# Tuning a Minibinder Against a CYTH Domain-Containing Protein

The target was a CYTH domain-containing protein from Mammaliicoccus.

Target sequence: MGQELEIEFKNMLTLEDYELIKQYYFKQSEPFKQTNYYIDTNNHDIMSQKMALRIREKNHNYEMTLKVPQEVGLLEYNEIVEDIPKQGERLNKQYLPENITEILNKFNIPLNDLRQLGDLTTYRLEKDIGTGLLVLDHSIYLGIEDYELEFEVKDYDKGEIAFNKILNDLNIERNIPNNKVVRFFNADRKRT

Starting binder sequence: MSEKVSNAAILAAMIFMETGMELGYYERQLEQYAKYEGFTEEEYEEARSLFLSLYEAWERARR

Folding the sequences together gives this model.
């Protein structure tokens, strides 16, 4: 969550449309794998304080992130950790960096009850296509899988035109119930 | 509420916060998961209710 403006278009995909985009934009590329392991108590104590804790595994590295909402924006505390608990397993206190531990204690989070609740595994392909960053995700979570297209741009109007062209060129419908457009503007303190 | 029900709702809410998809999408994914796992109608409604409360709390914090 930086201070930069970010505009993002999203479209959920069928498997057939995922394969069309993969073939057209990513033919010779191999996706990279990223797994987020989510940590809370069975009573959602961290989320009850409007925070989120996870460990991300990517390229054999583990990074723990605590996300803390601010009045404006989101503050992240990121630390390298050595391992992850198995699903259902209690988080060993050795995995908690000092700064994250301090914050969780401030909110009276019962650290001994923290457990890994499950994961989101994503196989991602990315490509800068000139008009923006095209991102193709195959995600697996909650015993199901889905496919999504993301398009990150610097200009909303130009980005929307380009995104619609990507979909139209491959006859992919905008999936309105699953379409999410994320727009950030430097209209407040967060932009400065 | 059973652990399986609460964990499903919590996990769905965490994935929502990470990916930022629209609320309706994750509500549908939770429903599909509930069917796959054989949740009773009561179990699904409990999970859905918890998921929505976590979503609303998170949305207020982001604003």
């Amino acid at each position: 969550m930086g201070q930069e403006l970010e505009i993002e278009f999203k479209n959920m995909l069928t498997l057939e449309d995922y394969e069309l985009i993969k073939q057209y934009y990513f033919k010779q590329s191999e996706p990279f794998k990223q797994t987020n392991y989510y940590i809370d108590t069975n009573n959602h104590d961290i989320m009850s304080q409007k925070m989120a804790l996870r460990i991300r595994e990517k390229n054999h590295n583990y990074e723990m992130t605590l996300k803390v909402p601010q009045e404006v924006g989101l503050l992240e505390y990121n630390e390298i950790v050595e391992d992850i608990p198995k699903q259902g397993e209690r988080l060993n206190k050795q995995y908690l960096p000092e700064n994250i531990t301090e914050i969780l204690n401030k909110f009276n989070i019962p650290l001994n009850d923290l457990r890994q609740l499950g994961d989101l595994t994503t196989y991602r392909l990315e490509k800068d296509i000139g008009t923006g960053l095209l991102v193709l995700d195959h995600s697996i979570y909650l015993g199901i899988e889905d496919y999504e297209l993301e398009f990150e741009v610097k200009d909303y109007d130009k980005g929307e035109i380009a995104f619609n062209k990507i979909l139209n060129d491959l006859n992919i419908e905008r999936n309105i119930p699953n379409n999410k457009v994320v727009r950030f503007f430097n209209a407040d303190r967060k932009r400065t | 509420m059973s652990e399986k029900v609460s964990n499903a709702a919590i996990l769905a809410a965490m994935i929502f916060m990470e990916t930022g998809m629209e609320l309706g999408y994750y509500e549908r994914q939770l429903e599909q998961y509930a069917k796959y796992e054989g949740f009773t109608e009561e179990e699904y409604e409990e999970a859905r209710s918890l998921f929505l409360s976590l979503y609303e709390a998170w949305e207020r914090a982001r604003r």

Every structure and outcome described here came from computational prediction, not from an assay.

## Round 1: Y36L and L50I

With Y36L and L50I in place, the binder was predicted to underperform the starting design, which remained the reference. In the binder's second helix, Tyr36 had grazed target Gly143, whereas leucine made no lasting contact. In the third helix, Leu50 had rested against target His44, which isoleucine scarcely reached. Binder Met21 also lost its packing with target Lys10. Either mutation could have loosened the fit.

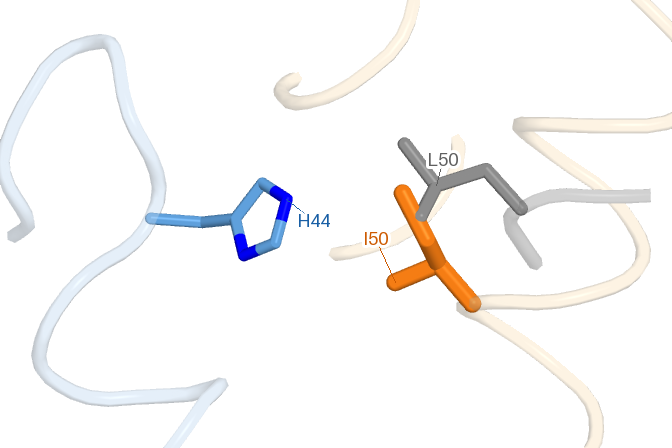
L50I beside target His44, with the old side chain in gray, the new one in orange and the target in blue. Only one of the repeated predictions is pictured each time, with dashes for its possible hydrogen bonds; some don't hold up in repeat predictions, and the text doesn't count them.

## Round 2: Y25N and L50I

Set against the reference, the Y25N/L50I variant was a far weaker binder in the model and was discarded. Binder Tyr25, in the second helix, had lain against target Met12 and Asp146 and hydrogen-bonded to the latter. Asparagine offers neither that reach nor a ring. However, the variant could not be placed reliably on the target, and L50I had already appeared in a losing pair, so the loss could not be assigned to Y25N alone.

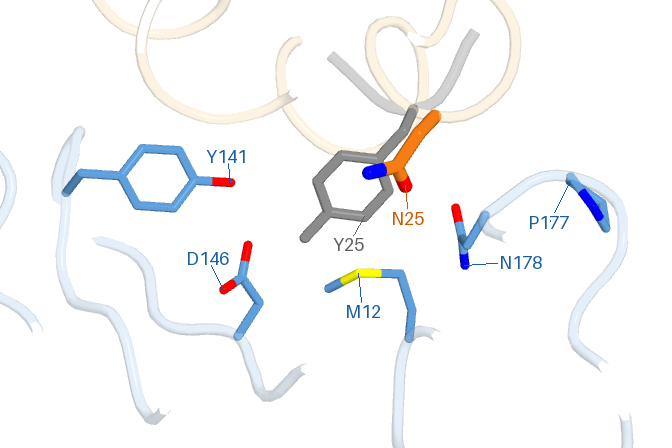
Y25N overlaid on the earlier design's pose, with target Met12, Tyr141 and Asp146.

## Round 3: M21R

The M21R mutation boosted predicted affinity, and this variant became the reference. In the loop after the binder's first helix, Met21 had packed against target Lys10 and Met12. Arginine kept the Met12 contact, hydrogen-bonded to target Tyr141 and formed salt bridges with Asp146 and Glu148. Its hydrocarbon stem could thus stand in for methionine while its charged tip engaged an acidic patch, a likely source of the gain. Binder Ile10, Ile15 and Glu18 also gained contacts.

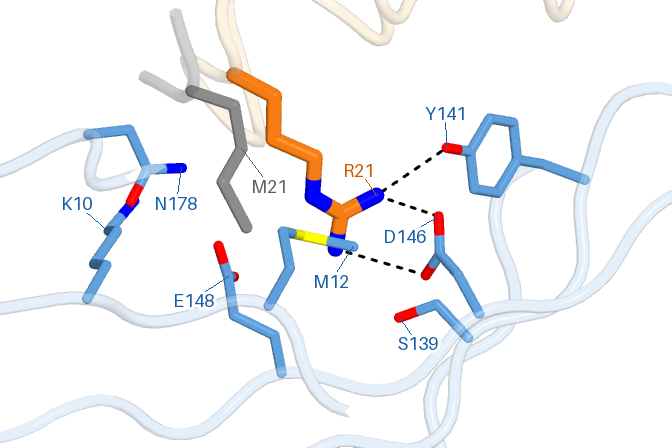
M21R among target Lys10, Met12, Tyr141, Asp146 and Glu148.

## Round 4: E3D and S6K

One would have expected the E3D/S6K variant to bind much more weakly than the reference, and it was dropped. Both positions lay early in the binder's first helix, where Glu3 had hydrogen-bonded to target Asn42 and Ser6 to that residue's backbone. A long lysine would be a poor substitute for serine's short-range hydroxyl, but no dependable complex emerged to support this explanation.

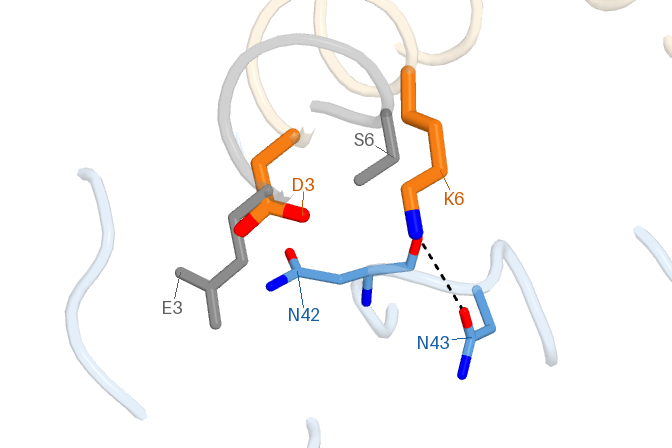
S6K and E3D near target Asn42 and Asn43.

## Round 5: I10L and Q29N

The I10L/Q29N variant showed far poorer predicted binding and was not kept. Binder Ile10 had nestled against target Asn42, His44 and Leu117, and Gln29, in the second helix, against target Ile144. Leucine moves the side-chain branch outward, and asparagine is one carbon shorter than glutamine. Either might have spoiled the packing, although the variant's position was too uncertain to tell.

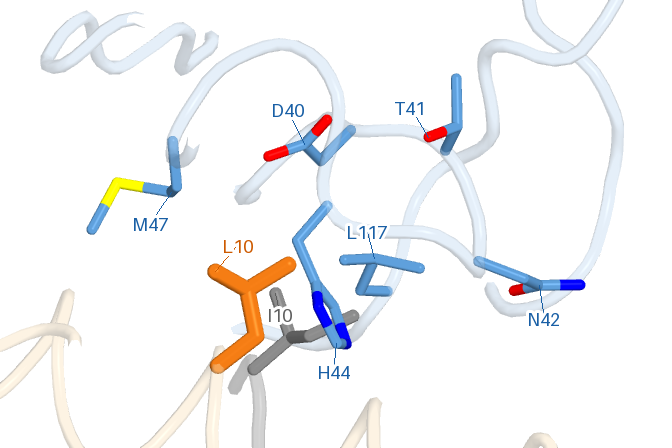
I10L with target Asn42, His44, Met47 and Leu117.

## Round 6: T19E and L54T

When T19E and L54T were applied, the modelled association weakened sharply and the reference stood. Binder Thr19, at the end of the first helix, had made a backbone hydrogen bond to target Lys10, while Leu54 in the third helix had covered target His44 and Met47. The pair added a charge at one site and removed nonpolar surface at the other. Without a credible bound structure, these effects could not be separated.

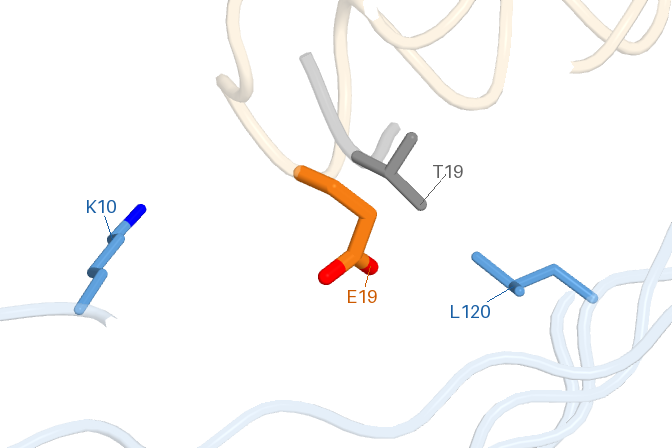
T19E near target Lys10 and Leu120.

## Round 7: N7D

With N7D in place, the binder appeared in the model to fall short of the reference, so Asn7 stayed. This first-helix residue had only brushed target Asn42 and Leu117. Aspartate formed a salt bridge with target Arg115, and binder Tyr26 gained packing on target Tyr141. However, binder Ser6 and Ile10 lost contacts with target Asn42, and Ile15 lost target Leu142. The new ion pair apparently did not repay the disturbance along the helix.

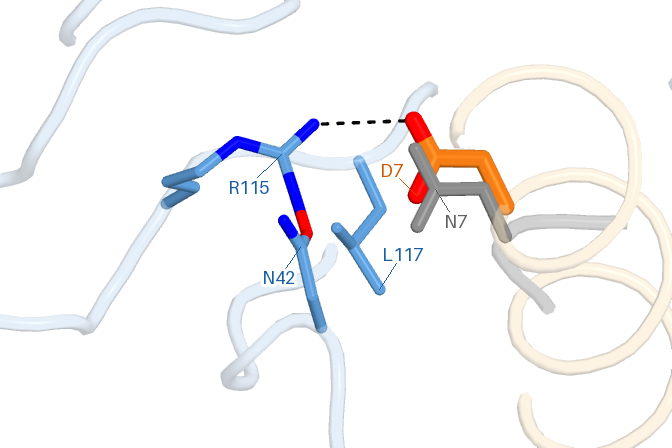
N7D with target Asn42, Arg115 and Leu117.

## Round 8: I10Y and Y33L

The I10Y/Y33L variant was predicted to be a much weaker binder than the reference and was set aside. A bulky ring replaced binder Ile10 beside target Asn42, His44 and Leu117, while the second helix lost the Tyr33 ring that had packed on target Leu142. Crowding at the first site or lost coverage at the second was plausible, but the model found no convincing placement.

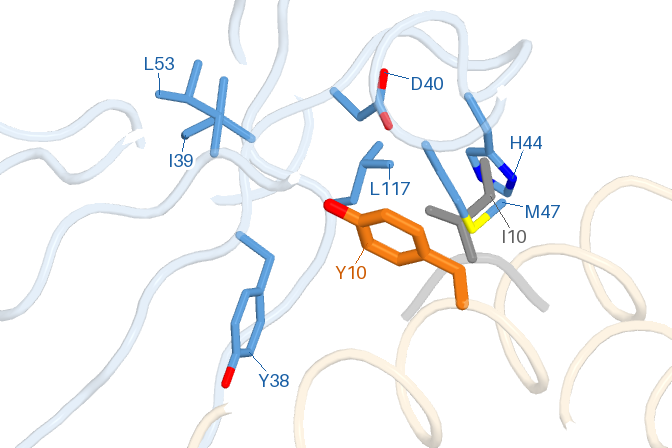
I10Y surrounded by target Tyr38, Asp40, His44, Met47 and Leu117.

## Round 9: Y25A and Y26L

Together, the Y25A and Y26L mutations largely spared predicted affinity, and the reference was retained. Alanine gave up binder Tyr25's contacts with target Met12 and Asp146, while Leu26 skimmed target Tyr141 much as Tyr26 had. Binder Ile10, Ile15 and Glu22 also lost some packing. Tyr25 therefore seemed dispensable in this background, perhaps because binder Arg21 engaged the same two target residues.

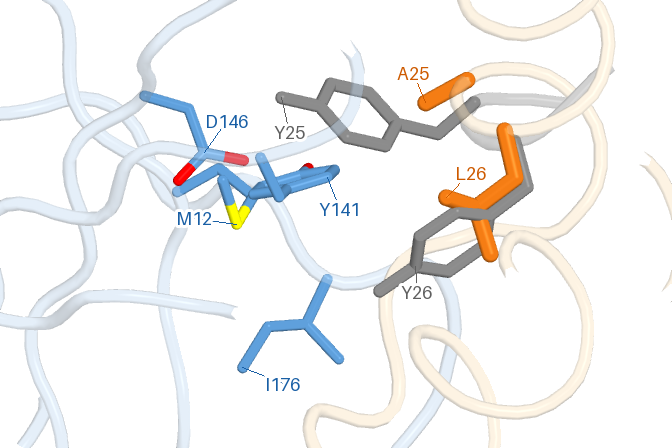
Y25A and Y26L with target Met12, Tyr141 and Asp146.

## Round 10: E3D and E18D

One would have expected the E3D/E18D variant to bind more tightly than the reference, which it replaced. Binder Asp3 preserved the contacts of Glu3 with target Asn42, casting suspicion on S6K in round 4. Later in the first helix, Glu18 had formed salt bridges with target Arg54, Arg56 and Lys67. Asp18 gave up target Arg56 and Leu120 but kept the other bridges and a hydrogen bond to Asn36, and added one to Tyr38. A shorter acid may have fitted this basic site with less loss of flexibility, although neither mutation was tested alone.

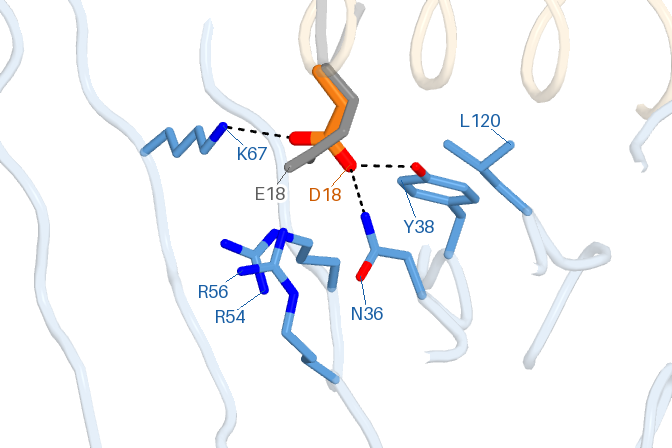
E18D with target Asn36, Tyr38, Arg54, Arg56 and Lys67.

## Round 11: Q29R and R62K

The Q29R/R62K variant showed poorer computed binding, and neither mutation was kept. Binder Arg29 packed against target Ile144 as glutamine had. Near the end of the third helix, Arg62 had rested on target Pro69, which lysine hardly met. Binder Gly20 also lost a backbone hydrogen bond to target Asn178, and Glu22 lost target Ile176. Conserving charge at position 62 had not conserved its packing.

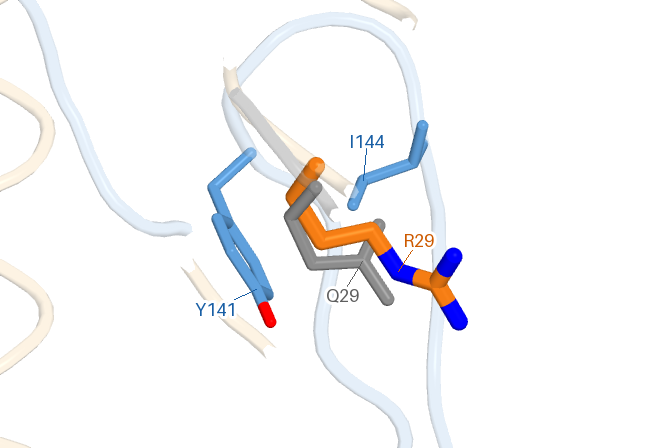
Q29R beside target Tyr141 and Ile144.

## Round 12: D3S and R21F

When D3S and R21F were applied, predicted binding weakened greatly and the variant was rejected. Binder Ser3 lost the hydrogen bond to target Asn42. Phe21 merely grazed target Lys10, abandoning arginine's contacts with Met12, Tyr141, Asp146 and Glu148. Binder Gly20, Glu22 and Trp58 lost contacts too. Given round 3, removing the positive charge from the acidic patch probably contributed, though D3S may have shared the cost.

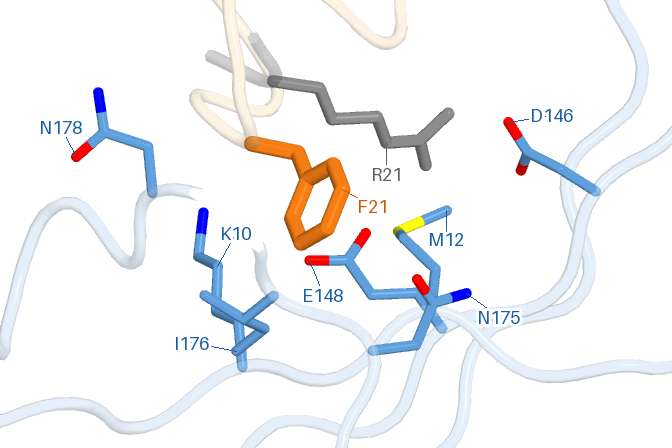
R21F with target Lys10, Met12, Asp146 and Glu148.

## Round 13: I10T and M14L

With I10T and M14L in place, the binder was predicted to outbind the reference and took its place. Binder Thr10 kept isoleucine's packing on target His44 and Leu117 and added Asp40. One helical turn away, Leu14 kept methionine's contacts with target Tyr38 and Met47 but exchanged Asp40 for Ala52. Binder Asn7 also settled against target Leu117. The pair may have matched polarity better, with threonine beside the acid and leucine against nonpolar surface.

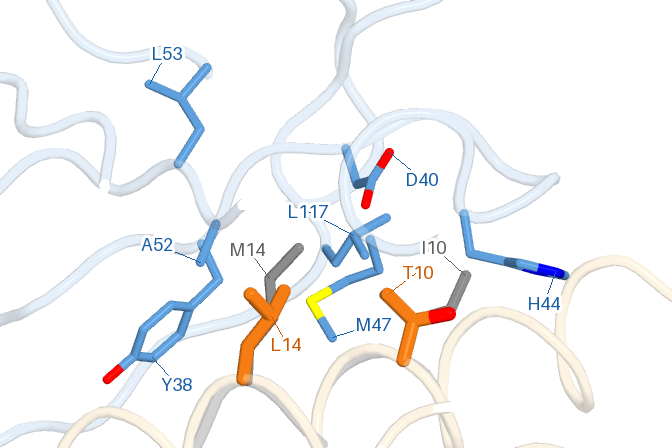
M14L and I10T with target Tyr38, Asp40, His44, Met47, Ala52 and Leu117.

## Round 14: M17D and A61Y

Set against the reference, the M17D/A61Y variant was a far weaker binder by prediction and went no further. Binder Met17 had packed on target Met47 and Ala52, a nonpolar setting ill suited to aspartate. In the third helix, Ala61 had sat against target Lys50 and Pro69, where tyrosine might not fit. Both explanations remained conjecture, since no reliable complex was obtained.

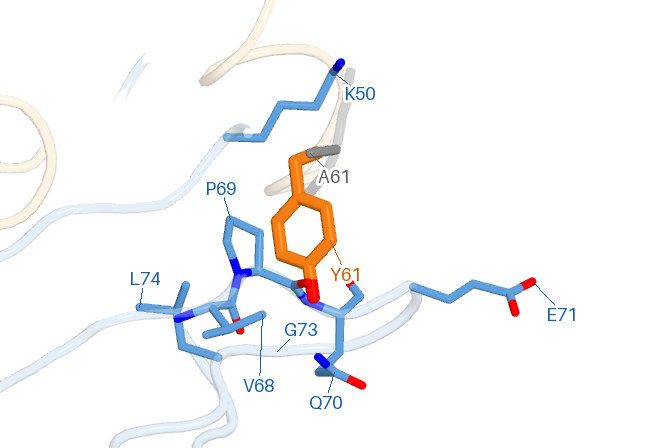
A61Y superimposed on the earlier design's pose, with target Lys50, Pro69 and Leu74.

## Round 15: R62M

The R62M mutation left predicted affinity about the same, so Arg62 was retained. Methionine packed against target Pro69 and Leu74 just as arginine had. This binder position seemed to contribute through packing, with little need for a charge.

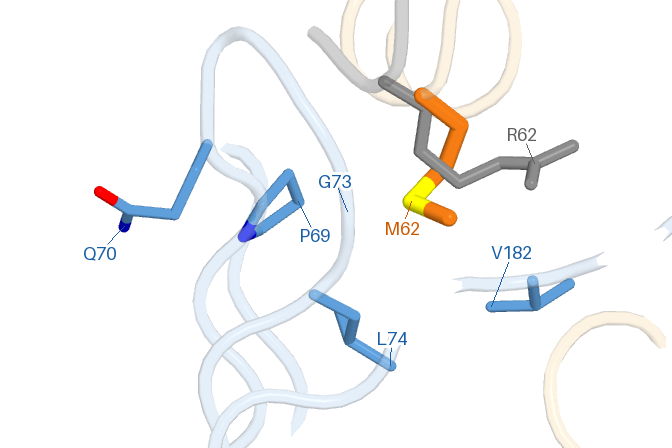
R62M next to target Pro69 and Leu74.

## Round 16: E22R

One would have expected the E22R variant to bind more weakly than the reference, and Glu22 stayed. The binder loop residue shifted its packing from target Ile176 to Pro177, and binder Trp58 lost contact with target Ala52. These small changes did not clearly explain the decline, though a second positive charge beside binder Arg21 may have been unfavorable.

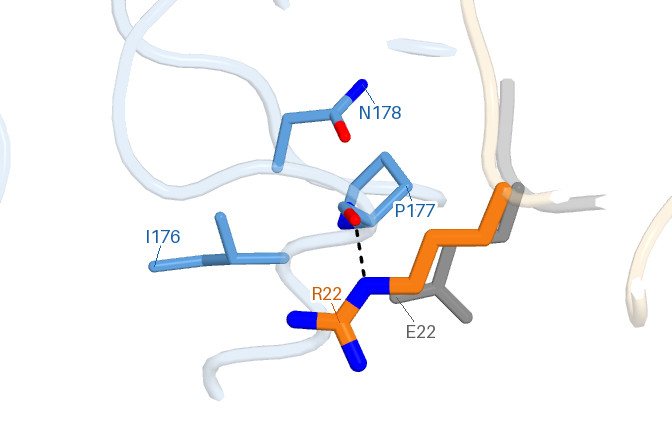
E22R with target Ile176, Pro177 and Asn178.

## Round 17: T10Q and L50H

The T10Q/L50H variant showed much poorer predicted binding and was discarded. Binder Gln10 added hydrogen bonds to target Asp40 and His44, and His50 added one to His44 where leucine had only packed. However, the binder shifted on the target. Its Arg21 and Gln29 gained contacts, but Asp3 and Ser6 lost their hold on target Asn42. The new bonds apparently came at the expense of the overall fit.

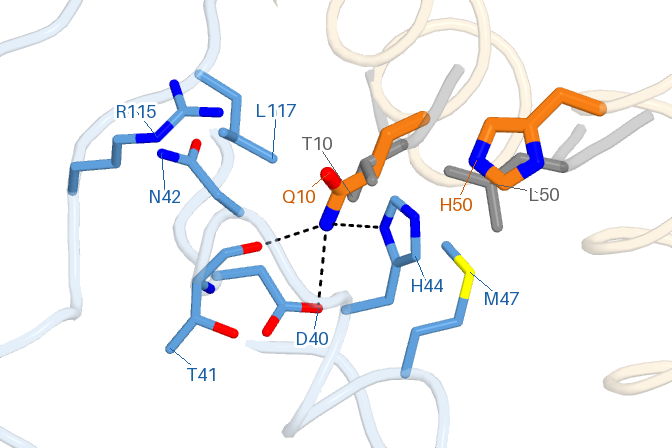
T10Q and L50H with target Asp40, Asn42, His44, Met47 and Leu117.

## Round 18: A13L and Y26L

When A13L and Y26L were applied, predicted binding strengthened, and the variant became the reference. In the binder's first helix, Ala13 had scarcely reached target Met47, whereas leucine packed against it. Leu26 preserved tyrosine's packing on target Tyr141. Binder Thr19 and Arg21 gained contacts, while Ile15 and Leu54 lost some. Fuller coverage of target Met47 was a plausible benefit, but the two mutations were not separated.

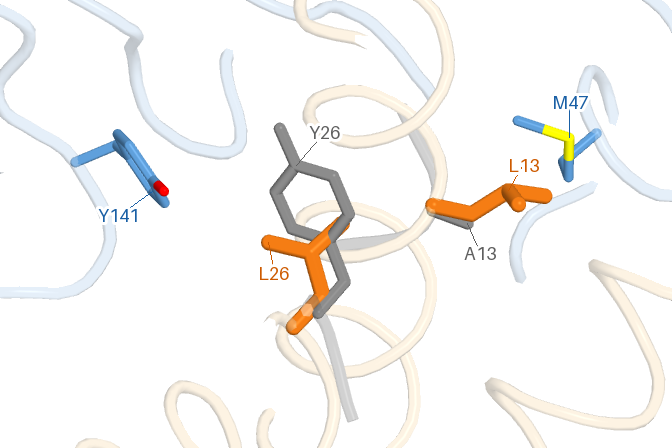
Y26L and A13L with target Tyr141 and Met47.

## The final design

The best design carried E3D, I10T, A13L, M14L, E18D, M21R and Y26L. It had a confidently modelled interface and was predicted to bind far better than the starting design.

Final binder sequence: MSDKVSNAATLALLIFMDTGRELGYLERQLEQYAKYEGFTEEEYEEARSLFLSLYEAWERARR

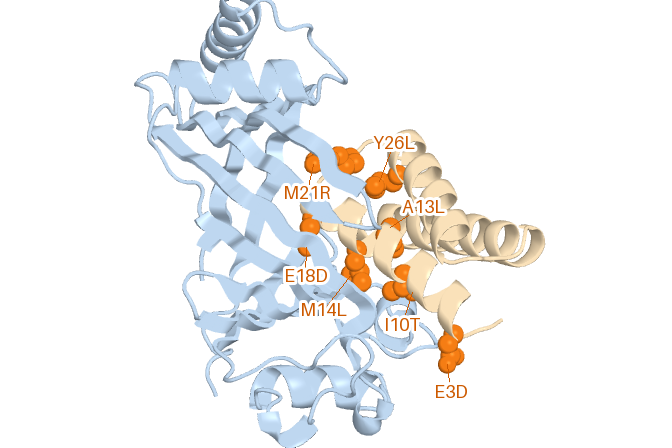
The final complex, with the target in pale blue, the binder in pale orange and the mutated side chains as orange spheres.

## What this target wants from a binder

The predictions favored a nonpolar first-helix face, with binder Leu11, Leu13, Leu14, Ile15 and Met17 covering target Tyr38, Met47, Ala52, Tyr141 and Leu142. Two charges complemented it: an acid at binder position 18, aspartate in the best design, for target Arg54 and Lys67, and arginine at 21 for target Asp146 and Glu148. M21R was the only gain traced to a single mutation.

Near target Asn42 and His44, the predictions favored hydrogen-bonding residues at binder positions 3, 6 and 7 and a compact, β-branched residue at 10. Binder Leu26, Gln29, Tyr33, Leu50, Leu54, Trp58 and Ala61 supplied supporting packing, whereas position 25 tolerated alanine alongside Y26L, and 62 tolerated methionine.

The predictions argued against aspartate at binder position 7 and arginine at 22. Less certainly, because these came in pairs, they disfavored leucine, tyrosine or glutamine at 10, phenylalanine at 21, replacement of Leu50, polar residues at 17 or 54, and bulk at 6 or 61. New hydrogen bonds or salt bridges were not enough when existing contacts with target Asn42 were lost.